Substitutions in a nanobody against a gamma-glutamylcyclotransferase

The target is gamma-glutamylcyclotransferase from Adonisia turfae, or possibly one domain of it: MIHGNSEQFYYFAYGSCMCPVDLKRSLRENTHPYVIGPAQLKGYRLGFFRYSRRRQCGVLDIMHTPGATVHGVLYSLPWHLSALLDHREEGYVHHPVTIECRGKTFSNTRTYTVLEKLGHEHAPSDWYFDVVMRGALTCGLPESYCWQLFAHMHGLQLQQQQAA

The starting binder is a nanobody (VHH): EVQLVESGGGLVQAGGSLRLFCAASGFTLSDYNMAWLRQAPGKRREWVALITSSGRALYADSVKDRFTISRDNAKNTVSLQMNSLKPEDTAIYFCARETPDNGTLWGQGTQVTVSS

Backbone model:
Amino acid sequence: MIHGNSEQFYYFAYGSCMCPVDLKRSLRENTHPYVIGPAQLKGYRLGFFRYSRRRQCGVLDIMHTPGATVHGVLYSLPWHLSALLDHREEGYVHHPVTIECRGKTFSNTRTYTVLEKLGHEHAPSDWYFDVVMRGALTCGLPESYCWQLFAHMHGLQLQQQQAA
Amino acid sequence: EVQLVESGGGLVQAGGSLRLFCAASGFTLSDYNMAWLRQAPGKRREWVALITSSGRALYADSVKDRFTISRDNAKNTVSLQMNSLKPEDTAIYFCARETPDNGTLWGQGTQVTVSS
């Protein structure tokens, strides 16, 4: 059980923050050195359970779901970035989780979840779709999960088009 | 029977261009999301480009603005135009389709070698 200390905390990203380039814009420094690697959160499923008024689209969240697994990116972040990350994640709250990464277990890892979840998923925008897939592909999430993530987002966009 | 056959690989000098083709048989390619992946010696297979059934394309950062994935529904093919090639693009390139069980249908691959 690996956990944070007085100098750094662990952060699990499963949405747009999986892309270190996009995260750099919010944290105002290069985030590549802080990437630990692809990681897993067991017992949760991924879903578009939040509508972002600023982005005018569905954005990612997680929901406790026994037997399911969320893949994402594990970061080791210095504490001076904590407030900037909280600003980036406005509308979400801290949620401590246990993360598996490269055969090691990281306890009390920070992630963010939505306070009020939608009853039905909202589709992402093309921009949000692209950022999430860039993060997943660049950071080397498992191939089958990348297909699943792609199909999930694409399916939501098609459903929204047909309903219009 | 469902098949993917890649072609168009070869030896090319750095800065050059190459176009890969993937012919699909046994299914209608436009009904599926399709991808190109590559594997260099000693490295794990990585995503290169992906095209949705609706025609939307996505690219890995390492190839963005240099590679273009496209689809020809009349010929039931997907292609990868590779421009400004670098030695690090040297790999076996695979065409891929998702299967219903979240697996991947693969072609046999085509070798691309970029010399300096």
């Amino acid at each position: 059980m690996i956990h944070g200390n007085s100098e750094q905390f662990y952060y699990f990203a499963y949405g747009s923050c999986m892309c270190p380039v996009d995260l750099k814009r919010s944290l105002r420094e290069n985030t590549h050195p802080y990437v630990i690697g692809p990681a897993q959160l067991k017992g949760y499923r991924l879903g578009f359970f939040r509508y972002s008024r600023r982005r005018q689209c569905g954005v990612l969240d997680i929901m406790h779901t026994p037997g399911a697994t969320v893949h994402g990116v594990l970061y080791s972040l210095p504490w001076h970035l904590s407030a900037l990350l909280d600003h980036r994640e406005e509308g979400y709250v801290h949620h401590p989780v246990t993360i598996e990464c490269r055969g090691k277990t990281f306890s009390n890892t920070r992630t963010y979840t939505v306070l009020e979840k939608l009853g039905h998923e909202h589709a992402p925008s093309d921009w949000y779709f692209d950022v999430v897939m860039r993060g997943a592909l660049t950071c080397g999430l498992p191939e089958s999960y990348c297909w699943q993530l792609f199909a999930h987002m694409h399916g939501l966009q098609l459903q929204q088009q047909q309903a219009a | 029977e469902v098949q993917l056959v890649e072609s168009g690989g070869g030896l090319v000098q750095a800065g050059g261009s190459l176009r890969l083709f993937c012919a699909a048989s046994g299914f209608t390619l436009s009904d599926y999301n399709m991808a190109w992946l590559r594997q260099a010696p000693g490295k794990r297979r990585e995503w290169v480009a992906l095209i949705t059934s609706s025609g939307r394309a996505l690219y890995a950062d390492s190839v963005k603005d240099r590679f273009t994935i496209s689809r020809d529904n009349a010929k039931n093919t997907v292609s990868l135009q590779m421009n400004s090639l670098k030695p690090e693009d040297t790999a076996i390139y695979f065409c891929a389709r998702e299967t219903p069980d979240n697996g991947t249908l693969w072609g046999q691959g085509t070798q691309v070698t970029v010399s300096s």

The site is mostly helical, running from target Asp126 to Gln157, with a hydrophobic stretch (Phe129, Met133, Leu137, Trp147, Phe150) flanked by polar and charged residues. The binder meets it with all three CDR loops and part of the framework. Numbering is sequential along each chain, not by an antibody scheme.

Nothing here was measured: all structures and binding effects are computational predictions. Each design is compared with the incumbent, the best design so far. Substitutions are always in the binder, and the residues they touch are the target's.

Q: In CDR2, Thr52 rests against Phe150 and His154, while Arg56 touches Phe129 and forms salt bridges with Asp126 and Asp130. What do p.Thr52Gln and p.Arg56His do together?

A: They are predicted to destabilize the complex greatly, and no reliable binding pose emerges. Lost charge or a poor fit of the longer glutamine could be responsible.

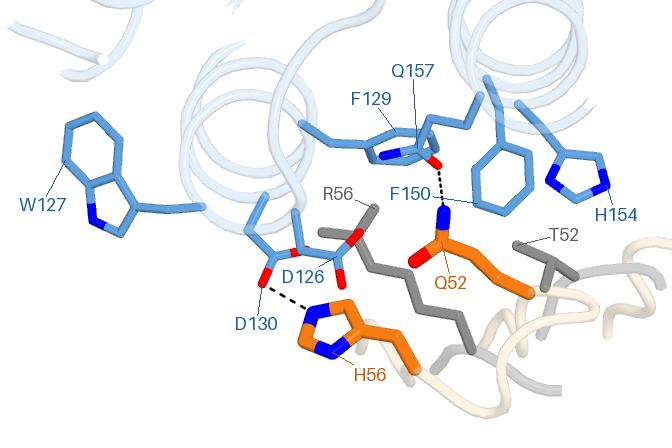
Close-up of p.Thr52Gln and p.Arg56His with target Asp126, Phe129, Asp130, Phe150 and His154; old side chains are gray, new ones orange and target residues blue. Each close-up shows one of several predicted models, with close polar atoms joined by dashes; the text follows the consensus of the predictions, so the two can differ.

Q: Arg56 also hydrogen-bonds to the backbone of Asp126. What follows from p.Arg56Lys alone?

A: The modelled interface improves, and this design becomes the incumbent. Lys56 keeps Phe129 and the Asp130 salt bridge, and binder Lys64 no longer sits close to the like-charged Arg134. Lysine may supply the positive charge with an easier fit.

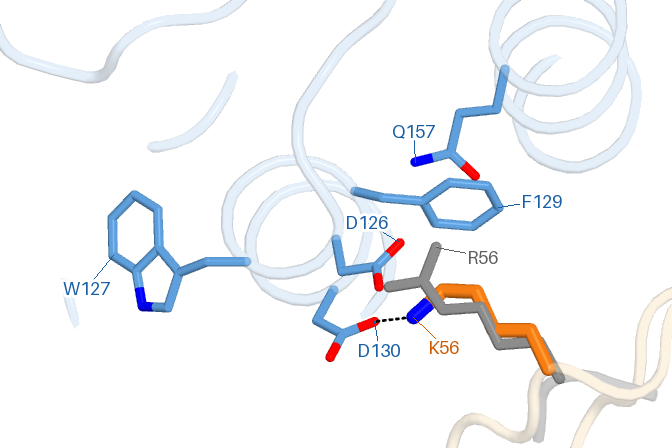
Close-up of p.Arg56Lys with target Asp126, Phe129 and Asp130.

Q: Asn102 in CDR3 lies against Gln148. How does p.Asn102Ser fare?

A: The result is a large predicted loss, with the binder's placement uncertain. Serine stays polar but may be too short to replace the amide.

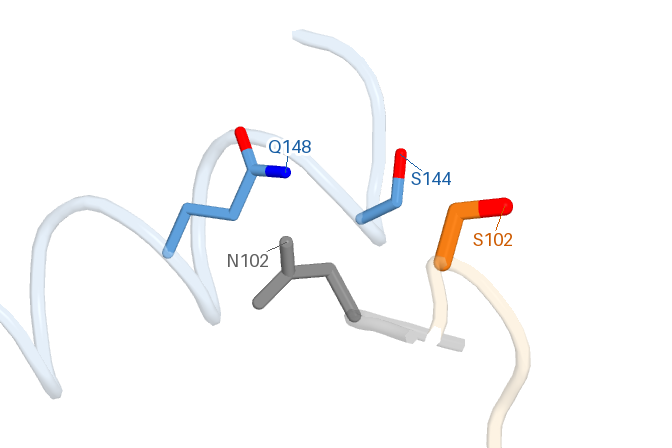
Close-up of p.Asn102Ser with target Ser144 and Gln148.

Q: In CDR2, Ser53 only grazes His154, and Tyr59 is just within reach of Arg134. What about p.Ser53Asp with p.Tyr59Glu?

A: The pair is expected to enhance affinity, and both are carried forward. Asp53 hydrogen-bonds to His154, and Glu59 makes a backbone hydrogen bond with Arg134. Binder Leu50 gains contact with Trp147 and binder Asp61 with Arg134, although Lys64 again approaches that arginine. Acidic groups plausibly suit histidine and arginine neighbors, but this design cannot divide the credit.

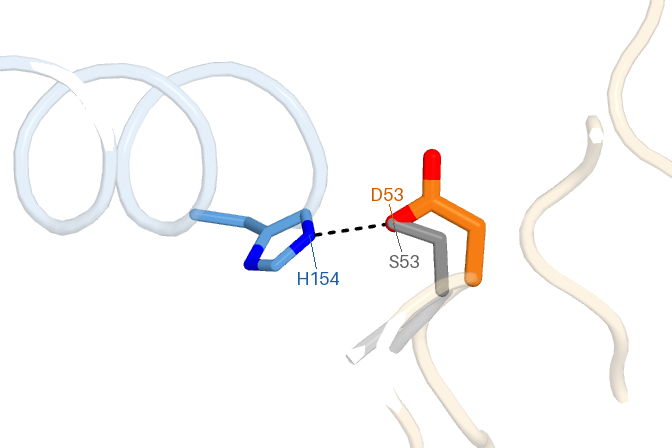
Close-up of p.Ser53Asp with target His154.

Q: Asp53 now bonds to His154, and Glu98 in CDR3 leans on Trp147. What happens with p.Asp53Asn and p.Glu98Leu?

A: The modelled interface deteriorates sharply, leaving no dependable pose. Both remove a negative charge, and leucine also gives up side-chain hydrogen bonding; either substitution could be at fault.

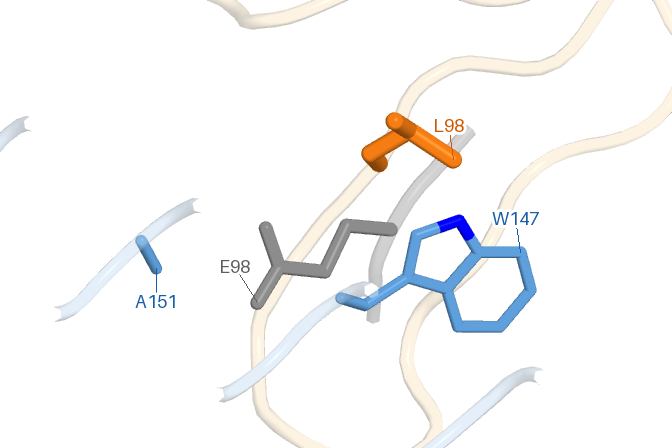
Close-up of p.Glu98Leu with target Trp147 and Ala151.

Q: In the incumbent, Asn102 touches both Ser144 and Gln148. What is the effect of p.Asn102Leu?

A: It is expected to reduce affinity substantially. Leu102 holds no consistent contact with the target. Since leucine is close to asparagine in size, bulk alone seems insufficient beside these polar residues.

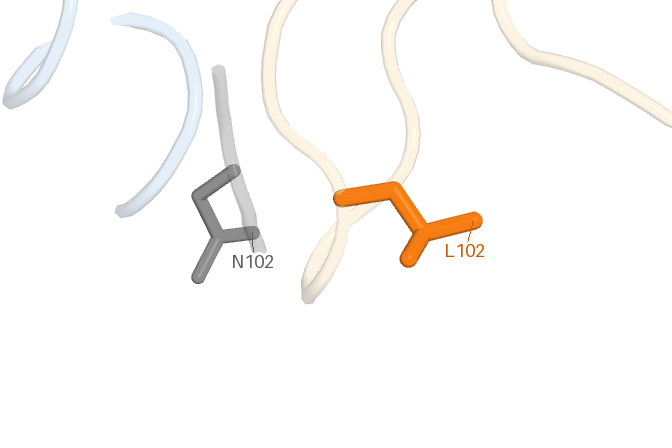
Close-up of p.Asn102Leu.

Q: Leu50 in CDR2 nestles against Leu137, Trp147 and Phe150, while Lys56 meets Phe129 and Asp130. How do p.Leu50Pro and p.Lys56His compare?

A: Predicted binding is essentially unchanged, so the incumbent stays. Pro50 retains Leu137 and Phe150 but loses Trp147. His56 keeps Phe129 and trades the salt bridge for a hydrogen bond to Asp130. Each seems to preserve enough of the old role, which casts suspicion on Gln52 in the first design, though the background differs.

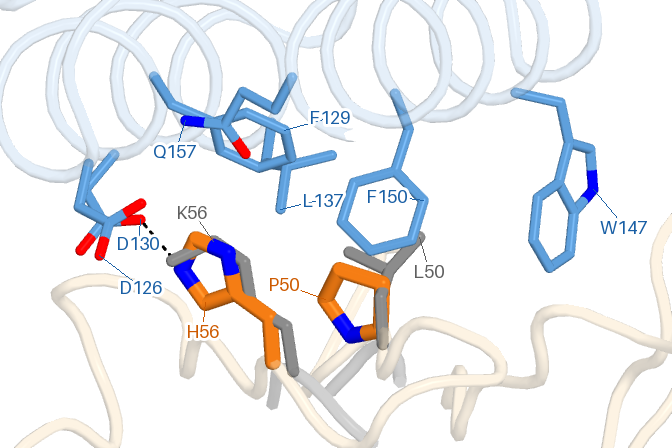
Close-up of p.Leu50Pro and p.Lys56His with target Phe129, Asp130, Leu137, Trp147 and Phe150.

Q: Asn33 in CDR1 sits against Phe150. What does p.Asn33Thr bring?

A: A large predicted loss follows, and the binder has no well-defined position. Threonine branches close to the backbone and may fit this aromatic surface poorly.

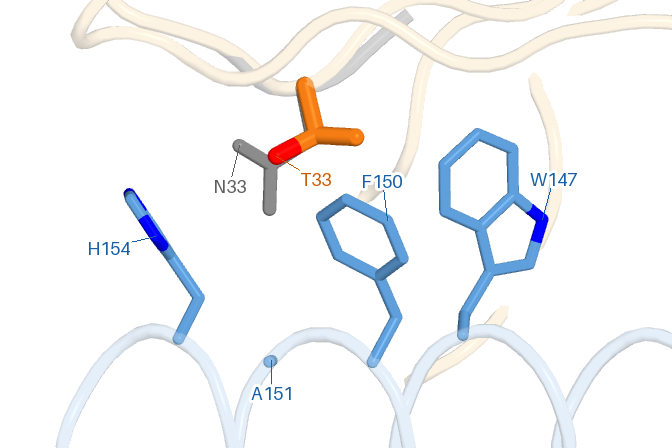
Close-up of p.Asn33Thr with target Trp147, Phe150, Ala151 and His154.

Q: What if p.Asn102Gly removes the side chain that meets Ser144 and Gln148?

A: This is predicted to destabilize the complex severely, with no trustworthy pose. Serine, leucine and glycine all fall short, suggesting that asparagine's combination of reach and polarity matters, either for contact or for the shape of CDR3.

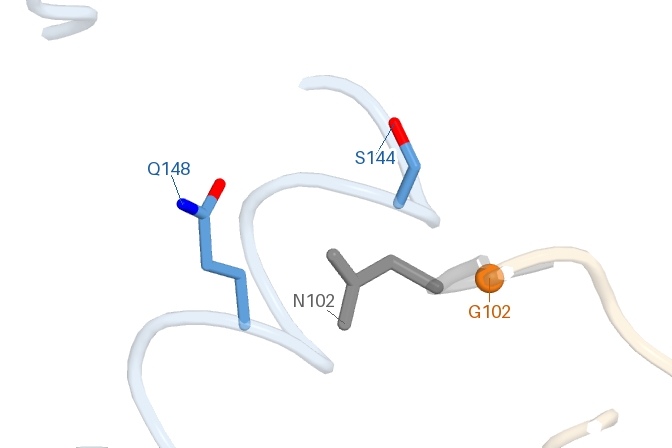
Close-up of p.Asn102Gly with target Ser144 and Gln148.

Q: Leu50 contacts Leu137, Trp147 and Phe150, and Glu98 also touches Trp147. What comes of p.Leu50Arg with p.Glu98Gln?

A: The modelled interface deteriorates greatly, and the docking becomes uncertain. Burying arginine among hydrophobic residues is a likely cost, but this design alone cannot separate the substitutions.

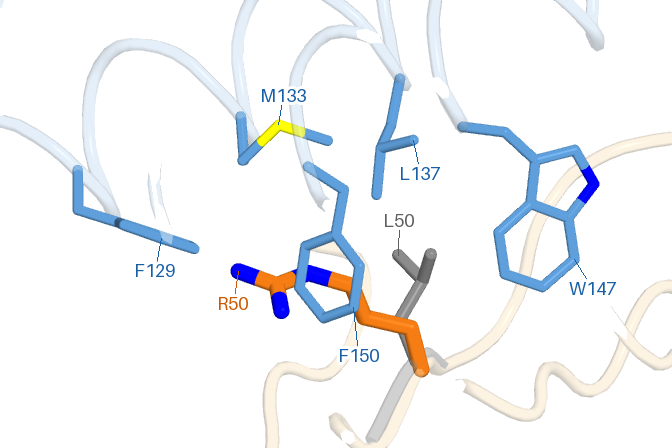
Close-up of p.Leu50Arg with target Met133, Leu137, Trp147 and Phe150.

Q: With Glu98 resting on Trp147, what does p.Glu98Gln do by itself?

A: It gives a predicted gain and joins the incumbent. Gln98 keeps the contact and adds a hydrogen bond to the Trp147 backbone. Its amide can donate a hydrogen bond, which neither a carboxylate nor a leucine side chain can. This also points to Arg50 as the cause of the preceding loss.

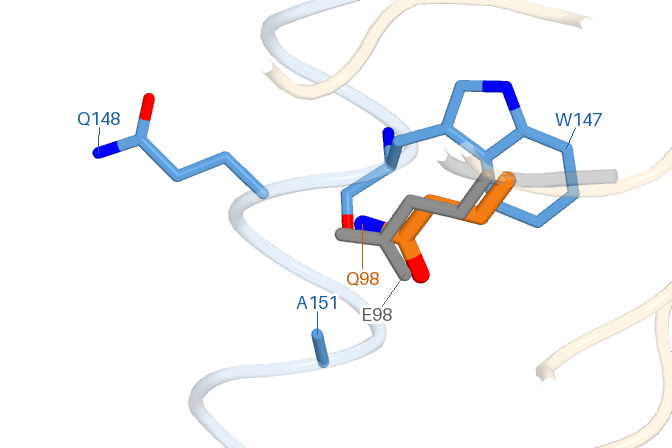
Close-up of p.Glu98Gln with target Trp147, Gln148 and Ala151.

Q: Asp53 is the hydrogen-bond partner of His154. How does p.Asp53Leu fare?

A: Affinity is expected to fall. Leu53 finds no lasting contact, probably because a hydrocarbon side chain cannot replace the polar link to the histidine.

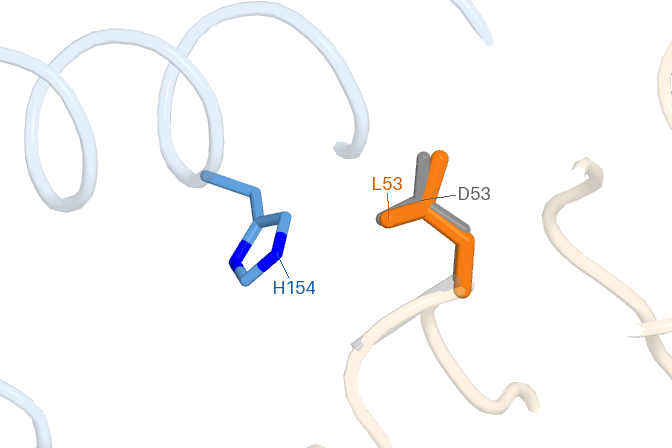
Close-up of p.Asp53Leu with target His154.

Q: Arg97 in CDR3 makes only marginal contact with Trp147. What results from p.Arg97Trp?

A: There is a large predicted loss, and no pose can be assigned with confidence. So slight a contact does not explain this; the arginine may support the binder's own loop.

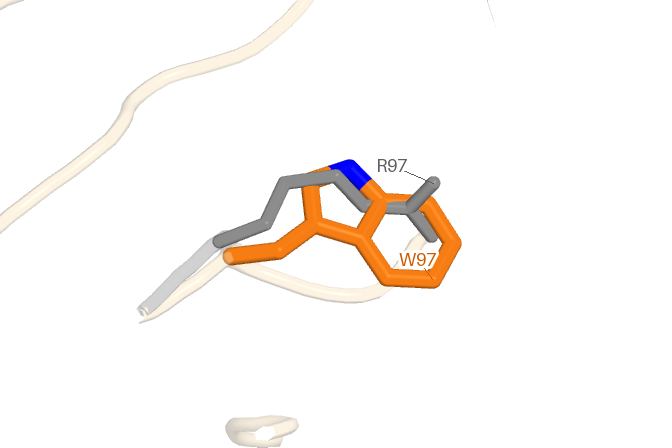
Close-up of p.Arg97Trp.

Q: Ile51 in CDR2 just brushes Phe150. What is expected of p.Ile51Phe?

A: It is expected to reduce affinity greatly. Phe51 makes no persistent target contact, while Leu50 loses Leu137, Thr52 loses His154 and Lys64 loses its packing against Arg134. The larger ring may distort CDR2 from within.

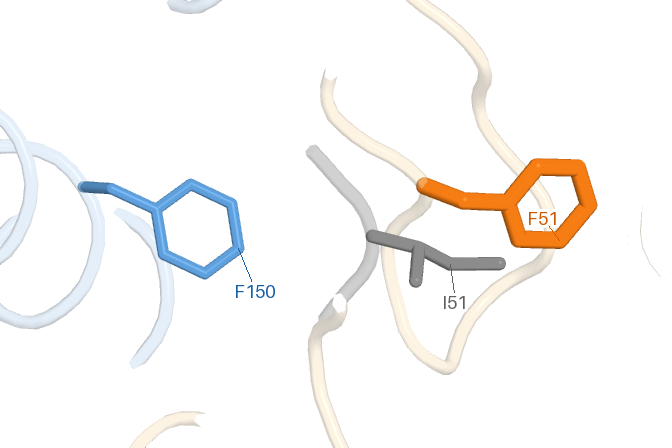
Close-up of p.Ile51Phe with target Phe150.

Q: Glu59 makes a backbone hydrogen bond with Arg134. What happens when p.Glu59Tyr restores the original residue?

A: The modelled interface deteriorates markedly. Tyr59 only skims Arg134 and Leu137. Binder Leu58 gains Phe150 and binder Asp61 gains Thr138, but the Lys56 salt bridge to Asp130 and the Asn102 contact with Ser144 disappear. Glu59 therefore matters in this background, perhaps because its charge helps position the loop near Arg134.

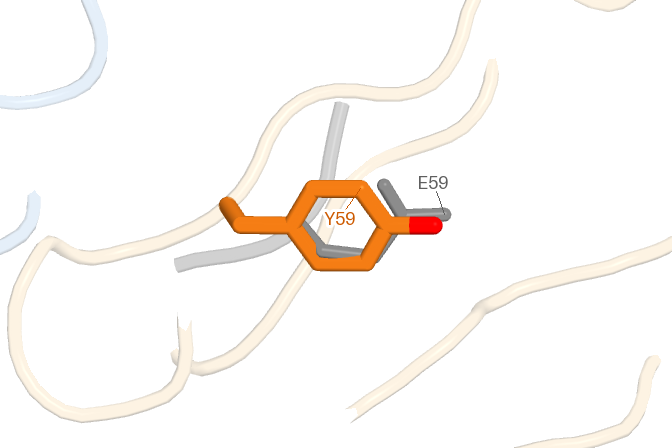
Close-up of p.Glu59Tyr.

Q: Asn33 adjoins Phe150, and Asp53 bonds to His154. What do p.Asn33Lys and p.Asp53Pro do?

A: Together they are predicted to destabilize the complex heavily, without a credible pose. Lysine brings length and charge to an aromatic surface, while proline removes the carboxylate and constrains the backbone. Their separate costs are unknown.

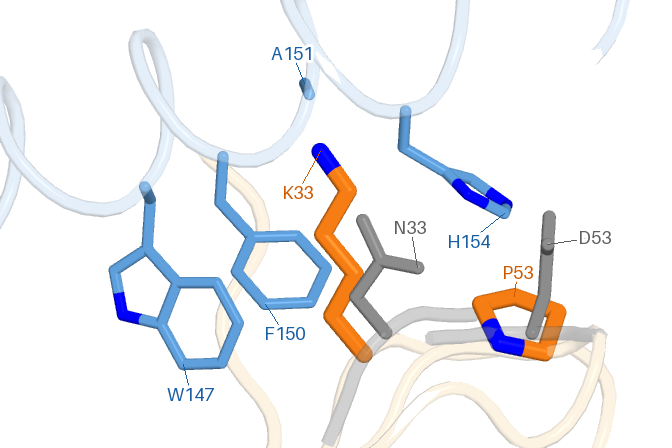
Close-up of p.Asn33Lys and p.Asp53Pro with target Trp147, Phe150 and His154.

Q: In the current incumbent, Lys56 pairs with both Asp126 and Asp130 and lies against Phe129. What about p.Lys56Val?

A: The predicted loss is large. The binder shifts, leaving Val56 in faint contact with His154. The Glu59 and Gln98 hydrogen bonds vanish, as does Lys64 packing against Arg134. Unlike arginine, lysine or histidine, valine offers the aspartates no polar partner, which probably loosens an anchor.

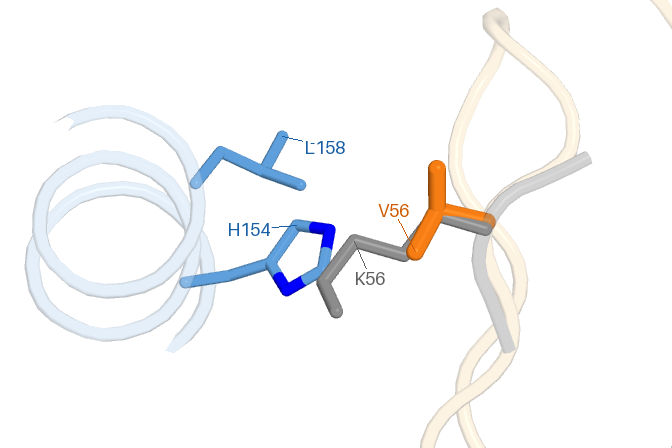
Close-up of p.Lys56Val with target His154 and Leu158.

Q: Leu58 in CDR2 fits against Phe129, Asp130 and Met133. What does p.Leu58Trp change?

A: Affinity is expected to drop steeply. Trp58 reaches Phe150 and hydrogen-bonds to Asp130, but loses Met133. Lys56 gives up its Asp130 salt bridge and gains a hydrogen bond to Gln157, while Glu59 and Lys64 lose their bond and packing, respectively, with Arg134. The bulky ring apparently disrupts more than it adds.

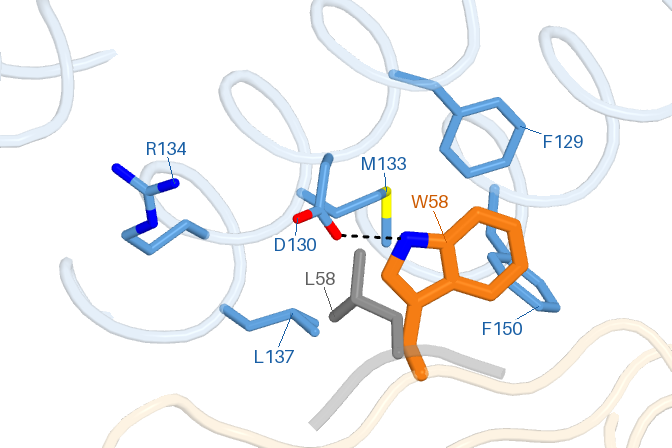
Close-up of p.Leu58Trp with target Phe129, Asp130, Met133, Arg134 and Phe150.

The best design overall carries p.Ser53Asp, p.Arg56Lys, p.Tyr59Glu and p.Glu98Gln, with a confidently modelled interface and a large predicted gain over the start: EVQLVESGGGLVQAGGSLRLFCAASGFTLSDYNMAWLRQAPGKRREWVALITDSGKALEADSVKDRFTISRDNAKNTVSLQMNSLKPEDTAIYFCARQTPDNGTLWGQGTQVTVSS

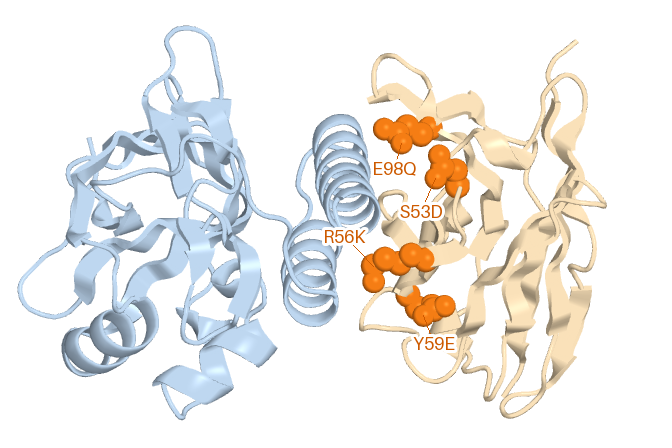
The whole final complex, with the target pale blue, the binder pale orange and side chains that differ from the start as orange spheres.

For this target, the predictions favor a hydrophobic center held in place by matched polar groups. Binder Leu50 and Leu58 supply moderately sized nonpolar side chains against target Phe129, Met133, Leu137, Trp147 and Phe150, with Asn33 and Thr52 also meeting Phe150. Binder Ala35, Trp47, Thr104 and Trp106 complete the cover around target Glu143 and Trp147, though they were never varied.

Around that center, the predictions favor lysine at binder position 56 for target Asp126 and Asp130, aspartate at 53 for His154, glutamate at 59 near Arg134, glutamine at 98 for the Trp147 backbone, and asparagine at 102 beside Ser144 and Gln148. They disfavor nonpolar replacements at 53, 56 and 102, smaller residues at 102, threonine at 33, probably arginine at 50, and large aromatics at 51, 58, 59 and 97. Even residues with little target contact, such as binder Ile51 and Arg97, appear worth preserving.